# A minibinder against a bacterial DUF4411 family protein

The target is a DUF4411 family protein from Bacteria.

Target sequence: MMLYIFDSGPLIDLFKHYKPEIFPTLWEKFDKLIEEDNLISVKEVYNEISNSTDALGDWSKNNKHLFFQPDIEEYNIILEIFQVKHFQHIIRKQEILEGKPVADPFVIAKAKYLNACVVTTEKYSENGAKVPNICEHFNVKCMNLTHFMKEEKWIF

Starting binder: MRRRRLRREDDEEREEEEIERLEKVRDKVAKQIASLIDEAIARAASGGGDEDDEEFFDYLEYDLRFLIKIFRQLQELLEEIRRRRRR

Structure prediction before any mutation:
């Protein structure tokens, strides 16, 4: 039984590309994973998406129980991620210049703590500090939305 | 096993241990904040003008904002637990 921790990216892509009235079976499978506690996210992802005035924002407010606060030990992992100088430098540059929210350490820490898999739309790059790069450094499983769909046999 | 007479006392001990663990992590964050400030003072006192110093000061605000955010989250958790104890 695999537990998935969703980043903001996969949620954005699902709501952007898979309208429920066209893909009702996809959303039934998605809701089932949530109901079975096999798919969760974190409070910082909620903070990133809930202020939107679109379907995703509305959905997030109706599904707040999906978004968990960190356990105590996750804060120690978050601090460890922050202390890796290579990631610190690149993350700081991206946050300052690109205005991206700081949810990545929370997603990765939750997955590390629960021995779960991060699902993200960010791509690995050599010498980068995207979610896949940080996951690799901390031995956290990581996959993209397409790989997640294949793993869960979402073939429509 | 006759643990029911001590159940309330066991819950209180578990909460005290949780509070202590949270306080320890919060204090670790506070020490990191203090360390950043001490480093900023030291770099400023040394002239503060080389490329490493400029990079440090460029990112100082972000680093402090992140650590203060974590500190506040831990403090909110502590206050929530303490409010539940008073019930």
């Amino acid at each position: 039984m695999m537990l998935y921790i969703f980043d903001s990216g996969p949620l954005i892509d699902l709501f952007k590309h898979y309208k429920p009235e066209i893909f009702p079976t996809l959303w039934e499978k998605f809701d089932k994973l949530i109901e079975e506690d096999n798919l969760i996210s974190v409070k910082e992802v909620y903070n990133e998406i809930s202020n939107s005035t679109d379907a995703l924002g509305d959905w997030s407010k109706n599904n707040k129980h999906l978004f968990f606060q960190p356990d105590i030990e996750e804060y120690n992992i978050i601090l460890e991620i922050f202390q890796v100088k290579h990631f610190q430098h690149i993350i700081r540059k991206q946050e300052i210049l690109e205005g991206k929210p700081v949810a990545d350490p929370f997603v990765i820490a939750k997955a590390k703590y629960l021995n779960a898999c991060v699902v993200t739309t960010e791509k690995y790059s050599e010498n980068g500090a995207k979610v896949p790069n940080i996951c690799e450094h901390f031995n956290v499983k990581c996959m993209n939305l397409t790989h997640f769909m294949k793993e869960e046999k979402w073939i429509f | 096993m006759r643990r029911r007479r001590l159940r309330r006392e066991d819950d209180e001990e578990r909460e005290e241990e949780e509070i202590e663990r949270l306080e320890k992590v919060r204090d670790k964050v506070a020490k990191q904040i203090a360390s950043l400030i001490d480093e900023a003072i030291a770099r400023a006192a040394s002239g503060g003008g080389d490329e490493d110093d400029e990079e440090f000061f460029d990112y100082l605000e972000y680093d402090l904002r992140f650590l203060i955010k974590i500190f506040r989250q831990l403090q909110e958790l502590l206050e929530e637990i303490r409010r539940r104890r008073r019930r």

All structures and outcomes here were computed, so each verdict reflects a predicted interface score and not a measured affinity.

## The edges and centre of the interface

Step 1 combined the binder substitutions Glu18Asp, Glu55Lys and Leu74Phe. Glu18 had touched target Ile72, Glu55 had hydrogen-bonded to target His89, and Leu74 had rested on target Tyr75. The variant was inferior by the score. Asp18 and Phe74 kept their partners, but Lys55 had none, and binder Tyr59 lost target His89 and Lys93. A looser edge or the bulkier Phe74 may have been responsible.

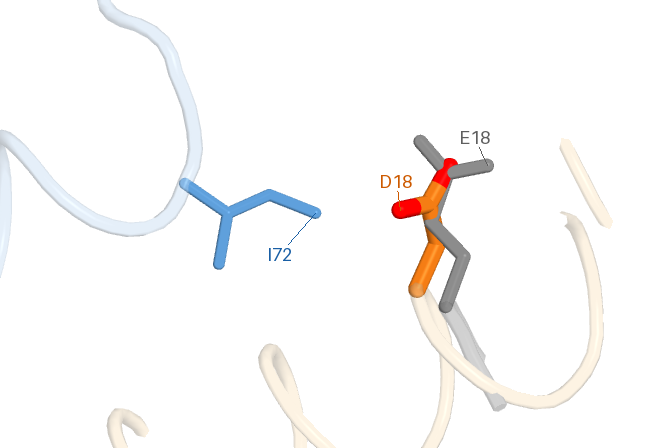
Glu18Asp beside target Ile72, with the old side chain gray, the new one orange and target residues blue. Each close-up shows one of several predicted models, with close polar atoms joined by dashes; a bond that most other predictions lack is treated as absent in the text.

Step 2 made Lys28Ser, Phe66Ile and Gln73Ile. Phe66 had lain against target Ile78 and Phe82, while Lys28 had hydrogen-bonded to target Asn76, and Gln73 to target Glu44 and Tyr75. By the score, this design was far inferior. No reliable binding arrangement emerged, perhaps because an aromatic ring and polar anchors went together.

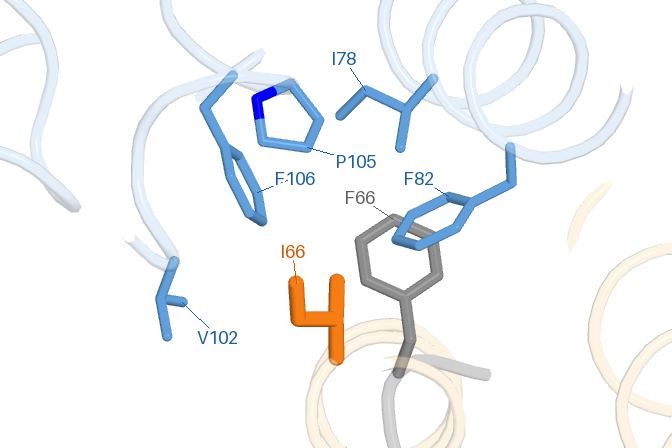
Phe66Ile with target Ile78, Phe82, Val102, Pro105 and Phe106.

In step 3, Val29Leu, Tyr59Ile and Ile70Trp altered the residues touching, respectively, target Leu79, the target's His89–Ile96 stretch, and target Tyr75 and Phe106. The result was far inferior. The binder could not be placed with confidence; tryptophan may have been too large for the space isoleucine had filled.

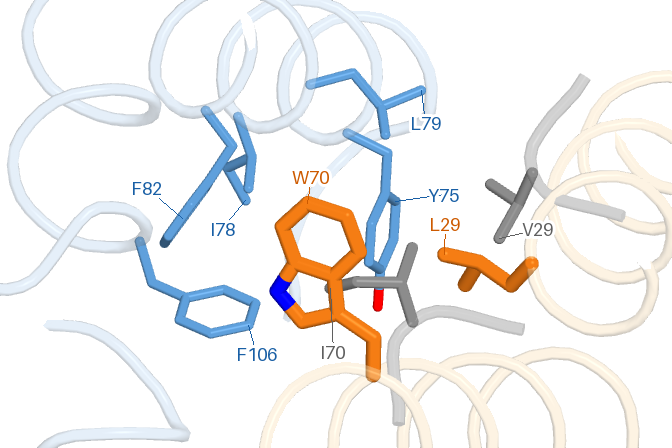
Ile70Trp and Val29Leu with target Tyr75, Ile78, Leu79, Phe82 and Phe106.

Step 4 tried Leu22Asp, Glu55Met and Phe66Lys, where the old residues had met target Ile72, His89 and the Ile78/Phe82 pair, respectively. It scored as far inferior, again without a dependable model of the complex. Placing charges against hydrophobic surface, where they must shed water, was a likely cost.

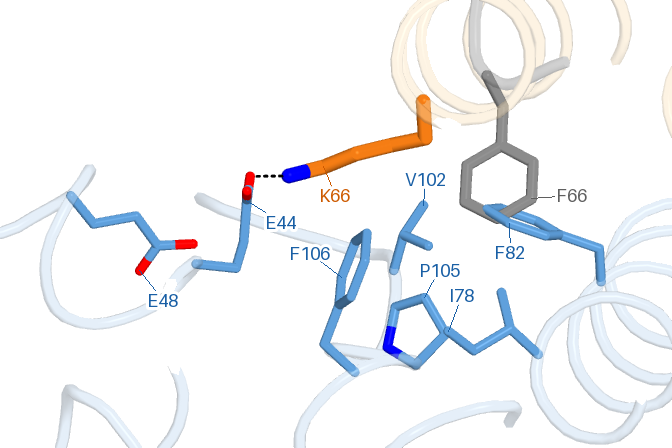
Phe66Lys with target Glu44, Glu48, Ile78, Phe82 and Phe106.

Step 5 brought Glu18Asp, Lys28Pro and Asp63Asn. Glu18 had contacted target Ile72, Lys28 had bonded to target Asn76, and Asp63 had touched target Phe82 and formed a salt bridge with target Arg92. The score was essentially unchanged. Asp18 kept its contact, Pro28 had none, and Asn63 stayed on Phe82 while hydrogen-bonding to target Gln88. Binder Glu55 also lost its hydrogen bond, so these polar links seemed dispensable or replaceable.

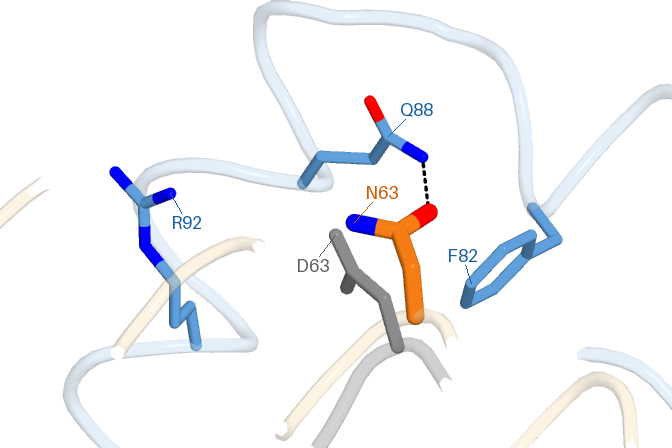
Asp63Asn with target Phe82, Gln88 and Arg92.

Step 6 introduced Glu18Arg, Gln32Met and Tyr59His. Glu18 had sat on target Ile72, Gln32 had grazed target Leu79 and Gln83, and Tyr59 had spanned target His89, Arg92, Lys93 and Ile96. This design was superior by the score and became the current lead, carrying all three forward. Arg18 kept Ile72, Met32 settled against target Leu79, Phe82 and Gln83, and His59 touched only Arg92. Added hydrophobic contact, a smaller ring or a positive charge near the target's acidic Asp71 and Glu73 could each have helped.

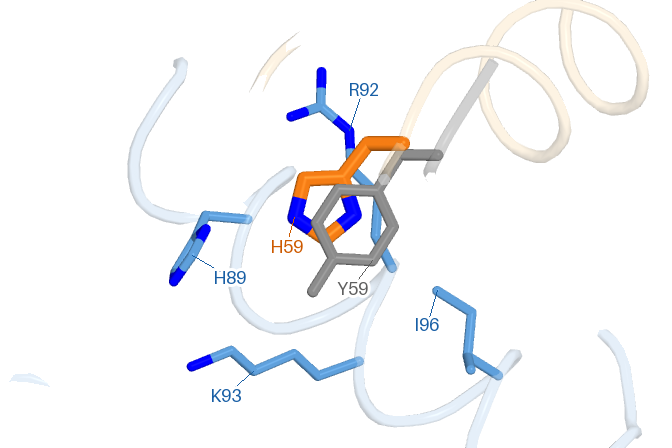
Tyr59His with target His89, Arg92, Lys93 and Ile96.

## The face around target Tyr75 and Phe82

Step 7 made only Ile70Val, at a residue touching target Tyr75 and Phe106. It scored level with the current lead and was not kept. Val70 retained Tyr75, and binder Phe66 reached target Pro105 and Phe106, apparently compensating for the shorter side chain.

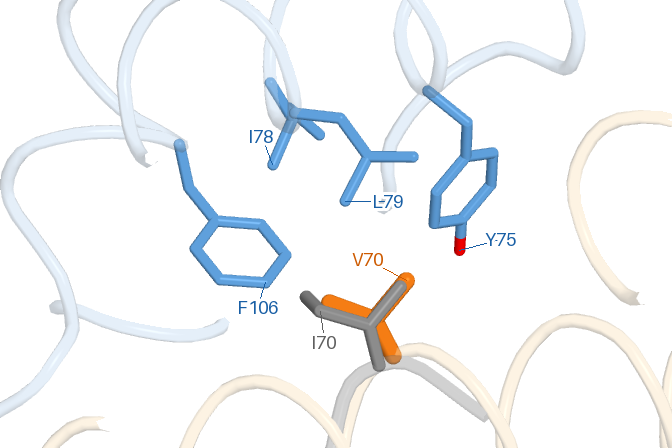
Ile70Val with target Tyr75, Ile78, Leu79 and Phe106.

Step 8 combined Phe66Asn, Leu67Phe and Leu74Met. Phe66 had contacted target Ile78 and Phe82, Leu67 the same Phe82, and Leu74 target Tyr75. The score marked it as far inferior. The binder shifted, and although Phe67 and Met74 kept their partners, Asn66 lost Ile78. A small polar amide was probably a poor cover for this hydrophobic patch.

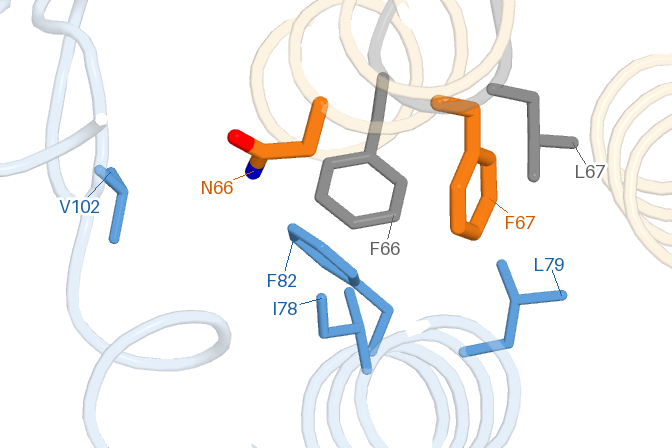
Phe66Asn and Leu67Phe with target Ile78, Leu79, Phe82 and Val102.

Step 9 applied Arg18Glu, Glu55Ser and Leu74Phe to residues that had met target Ile72, His89 and Tyr75, respectively. The outcome was inferior to the current lead. Glu18 and Phe74 held those contacts, while Ser55 lost the hydrogen bond. Step 5 had tolerated losing that bond, so the bulk of Phe74, shared with step 1, or the loss of arginine seemed more suspect.

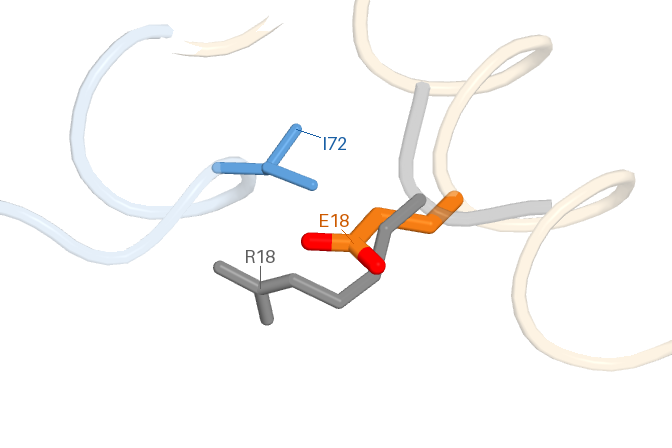
Arg18Glu beside target Ile72.

Step 10 tested Met32Ser alone, at the residue lying across target Leu79, Phe82 and Gln83. The score hardly moved, and methionine stayed. Ser32 merely brushed Gln83, while binder Lys28 regained a hydrogen bond to target Asn76. Methionine's packing was therefore unlikely to be the sole source of the gain in step 6.

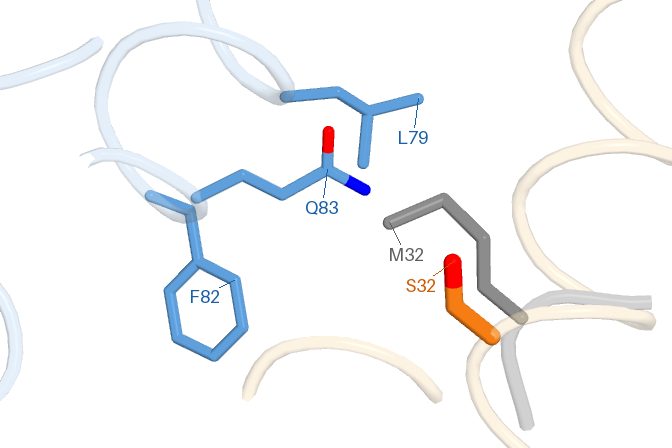
Met32Ser with target Leu79, Phe82 and Gln83.

Step 11 made His59Tyr, Phe66Ile and Leu74Val. His59 had touched target Arg92, Phe66 target Ile78 and Phe82, and Leu74 target Tyr75. This variant was inferior by the score. In a shifted complex, Tyr59 met target His89, Ile96 and Leu97, Val74 kept Tyr75, and Ile66 traded Ile78 for target Val102. Isoleucine, though hydrophobic, may have lacked the ring's reach.

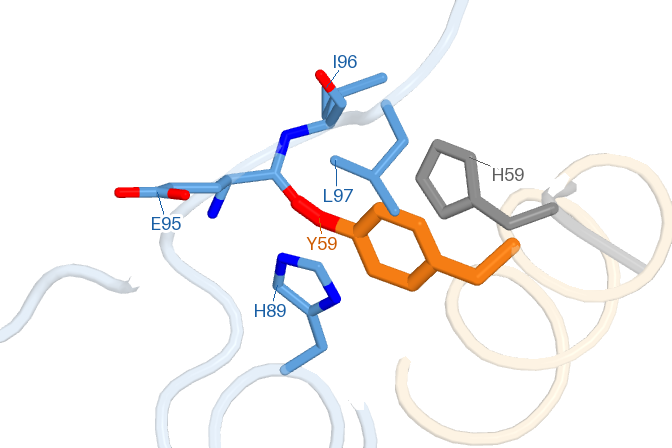
His59Tyr with target His89, Glu95, Ile96 and Leu97, the old binder overlaid on the new pose.

Step 12 grouped Val25Ala, Asp63Gln and Phe66Ile. Val25 had skimmed target Ile72, Tyr75, Asn76 and Leu79, Asp63 had met target Phe82 and Arg92, and Phe66 target Ile78 and Phe82. It too proved inferior. The binder moved, Ala25 made only faint contact, and Gln63 kept just Phe82. Ile66 again exchanged Ile78 for target Val102, adding to the suspicion that the ring mattered.

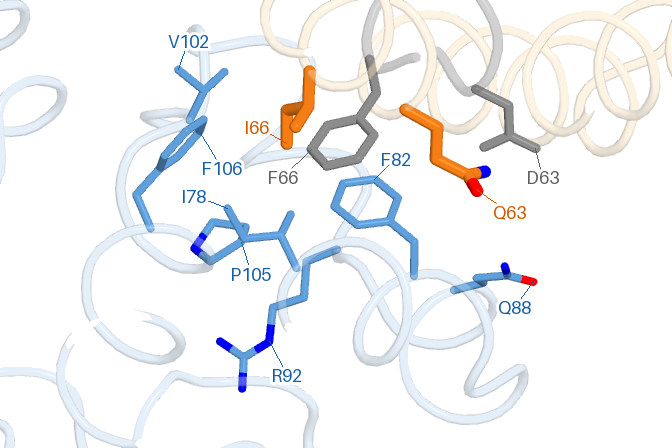
Asp63Gln and Phe66Ile with target Ile78, Phe82, Gln88, Arg92 and Val102.

## The rim from target Gln88 to Ile96

Step 13 made the single substitution Tyr62Ala, where tyrosine had lain against target Ile91, Arg92 and Glu95. The design was superior by the score and became the current lead. Ala62 touched target Arg92 and Ile96, and binder Phe66 gained target Ile91. Removing the bulky ring probably let this rim close in around Phe66.

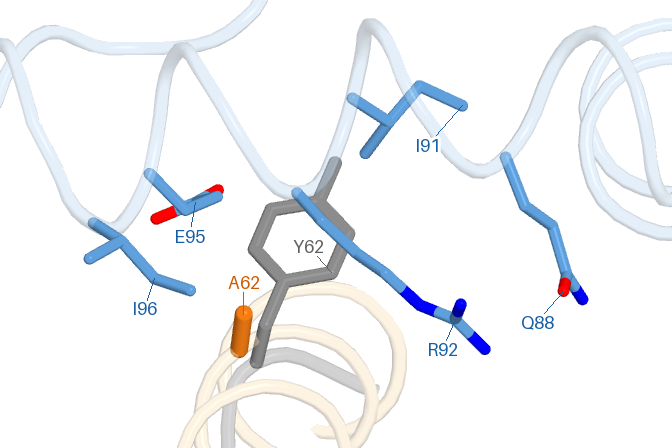
Tyr62Ala with target Gln88, Ile91, Arg92, Glu95 and Ile96.

Step 14 combined Met1Ser, Arg3Lys and Asp63Val. The first two positions had no lasting target contact, whereas Asp63 had touched target Phe82 and paired with target Arg92. The score rated the result superior, and all three passed into the current lead. Ser1 and Lys3 remained free, while Val63 lay against target Phe82 and Gln88. The binder shifted, bringing its Val25 onto target Tyr75 and its Glu39 into a salt bridge with target Lys85. A compact nonpolar group beside Phe82 was the likeliest benefit, though it was not tested alone.

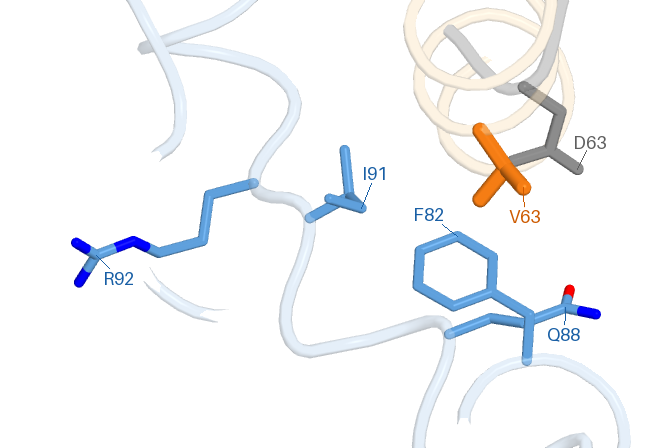
Asp63Val with target Phe82, Gln88, Ile91 and Arg92.

Step 15 tried Val29Trp, Ala62Lys and Val63Asn. Val29 had touched target Leu79, Ala62 now sat against target Lys93, and Val63 had met target Phe82 and Gln88. The design came out inferior. Trp29 added target Ile78, but Lys62 and Asn63 made only glancing contacts. Repulsion between Lys62 and target Lys93, or poorer packing on Phe82, may have opened the rim.

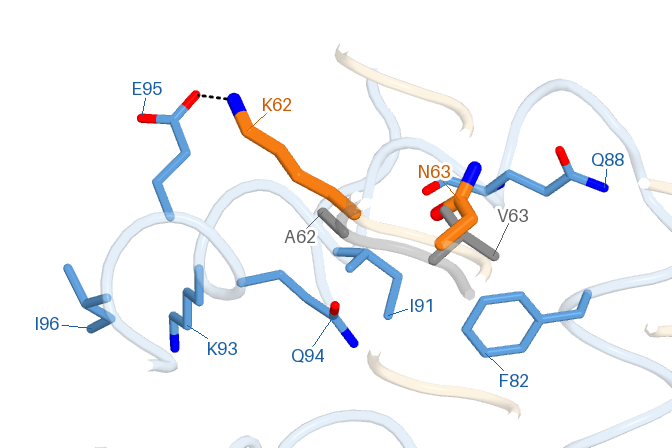
Ala62Lys and Val63Asn with target Phe82, Gln88, Ile91, Lys93 and Ile96.

Step 16 made Lys28His, Ala62Ile and Val63Ile. Lys28 had engaged target Asn76 and Leu79, Ala62 target Lys93, and Val63 target Phe82 and Gln88. By the score it was inferior. His28 kept only Leu79, Ile63 kept both partners, and Ile62 added target Ile91 and Ile96. However, binder Val25 lost target Tyr75 and binder Met32 lost Phe82, suggesting that extra bulk at the rim pushed helix 1 away.

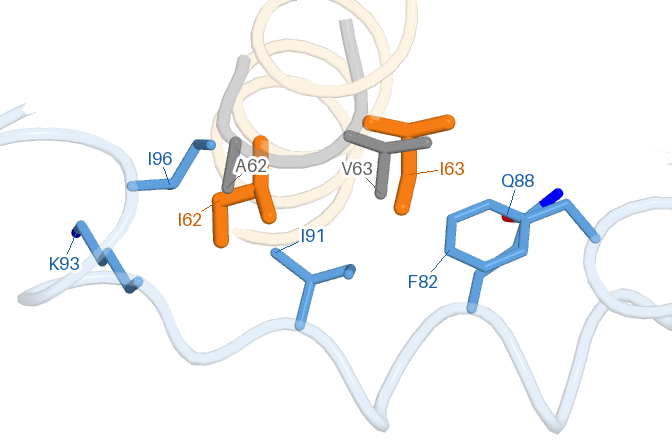
Ala62Ile and Val63Ile with target Phe82, Gln88, Ile91, Lys93 and Ile96.

## The whole interface

The best design was that of step 14, far superior to the start by the score and with a confidently predicted interface. It carried Met1Ser, Arg3Lys, Glu18Arg, Gln32Met, Tyr59His, Tyr62Ala and Asp63Val.

Final binder: SRKRRLRREDDEEREEERIERLEKVRDKVAKMIASLIDEAIARAASGGGDEDDEEFFDHLEAVLRFLIKIFRQLQELLEEIRRRRRR

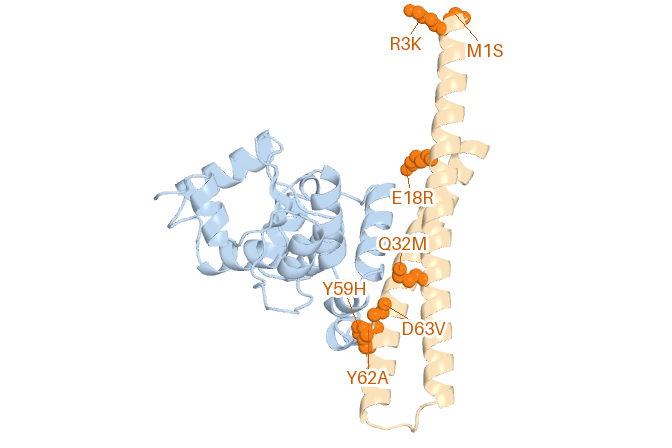
The final complex, with the target pale blue, the binder pale orange and side chains that differ from the start as orange spheres.

The predictions favored a hydrophobic centre built on binder Phe66, which finally contacted target Ile78, Phe82, Ile91, Val102, Pro105 and Phe106. Every variant replacing it was inferior, although each had other substitutions too. Around it, they favored moderate aliphatic side chains on the binder: Val63 and Leu67 against target Phe82, Ile70 (or valine) and Leu74 against target Tyr75, Val29 against target Leu79, and Leu22 against target Ile72.

The clearest single preference was for a small residue at binder position 62, where alanine was superior to tyrosine. Position 32 accepted methionine or serine, and several polar links at the edges appeared replaceable. The predictions argued against charged or polar residues at binder positions 22 and 66, large aromatics at 29, 70 and 74, and renewed bulk at 62, though these warnings came from combined substitutions.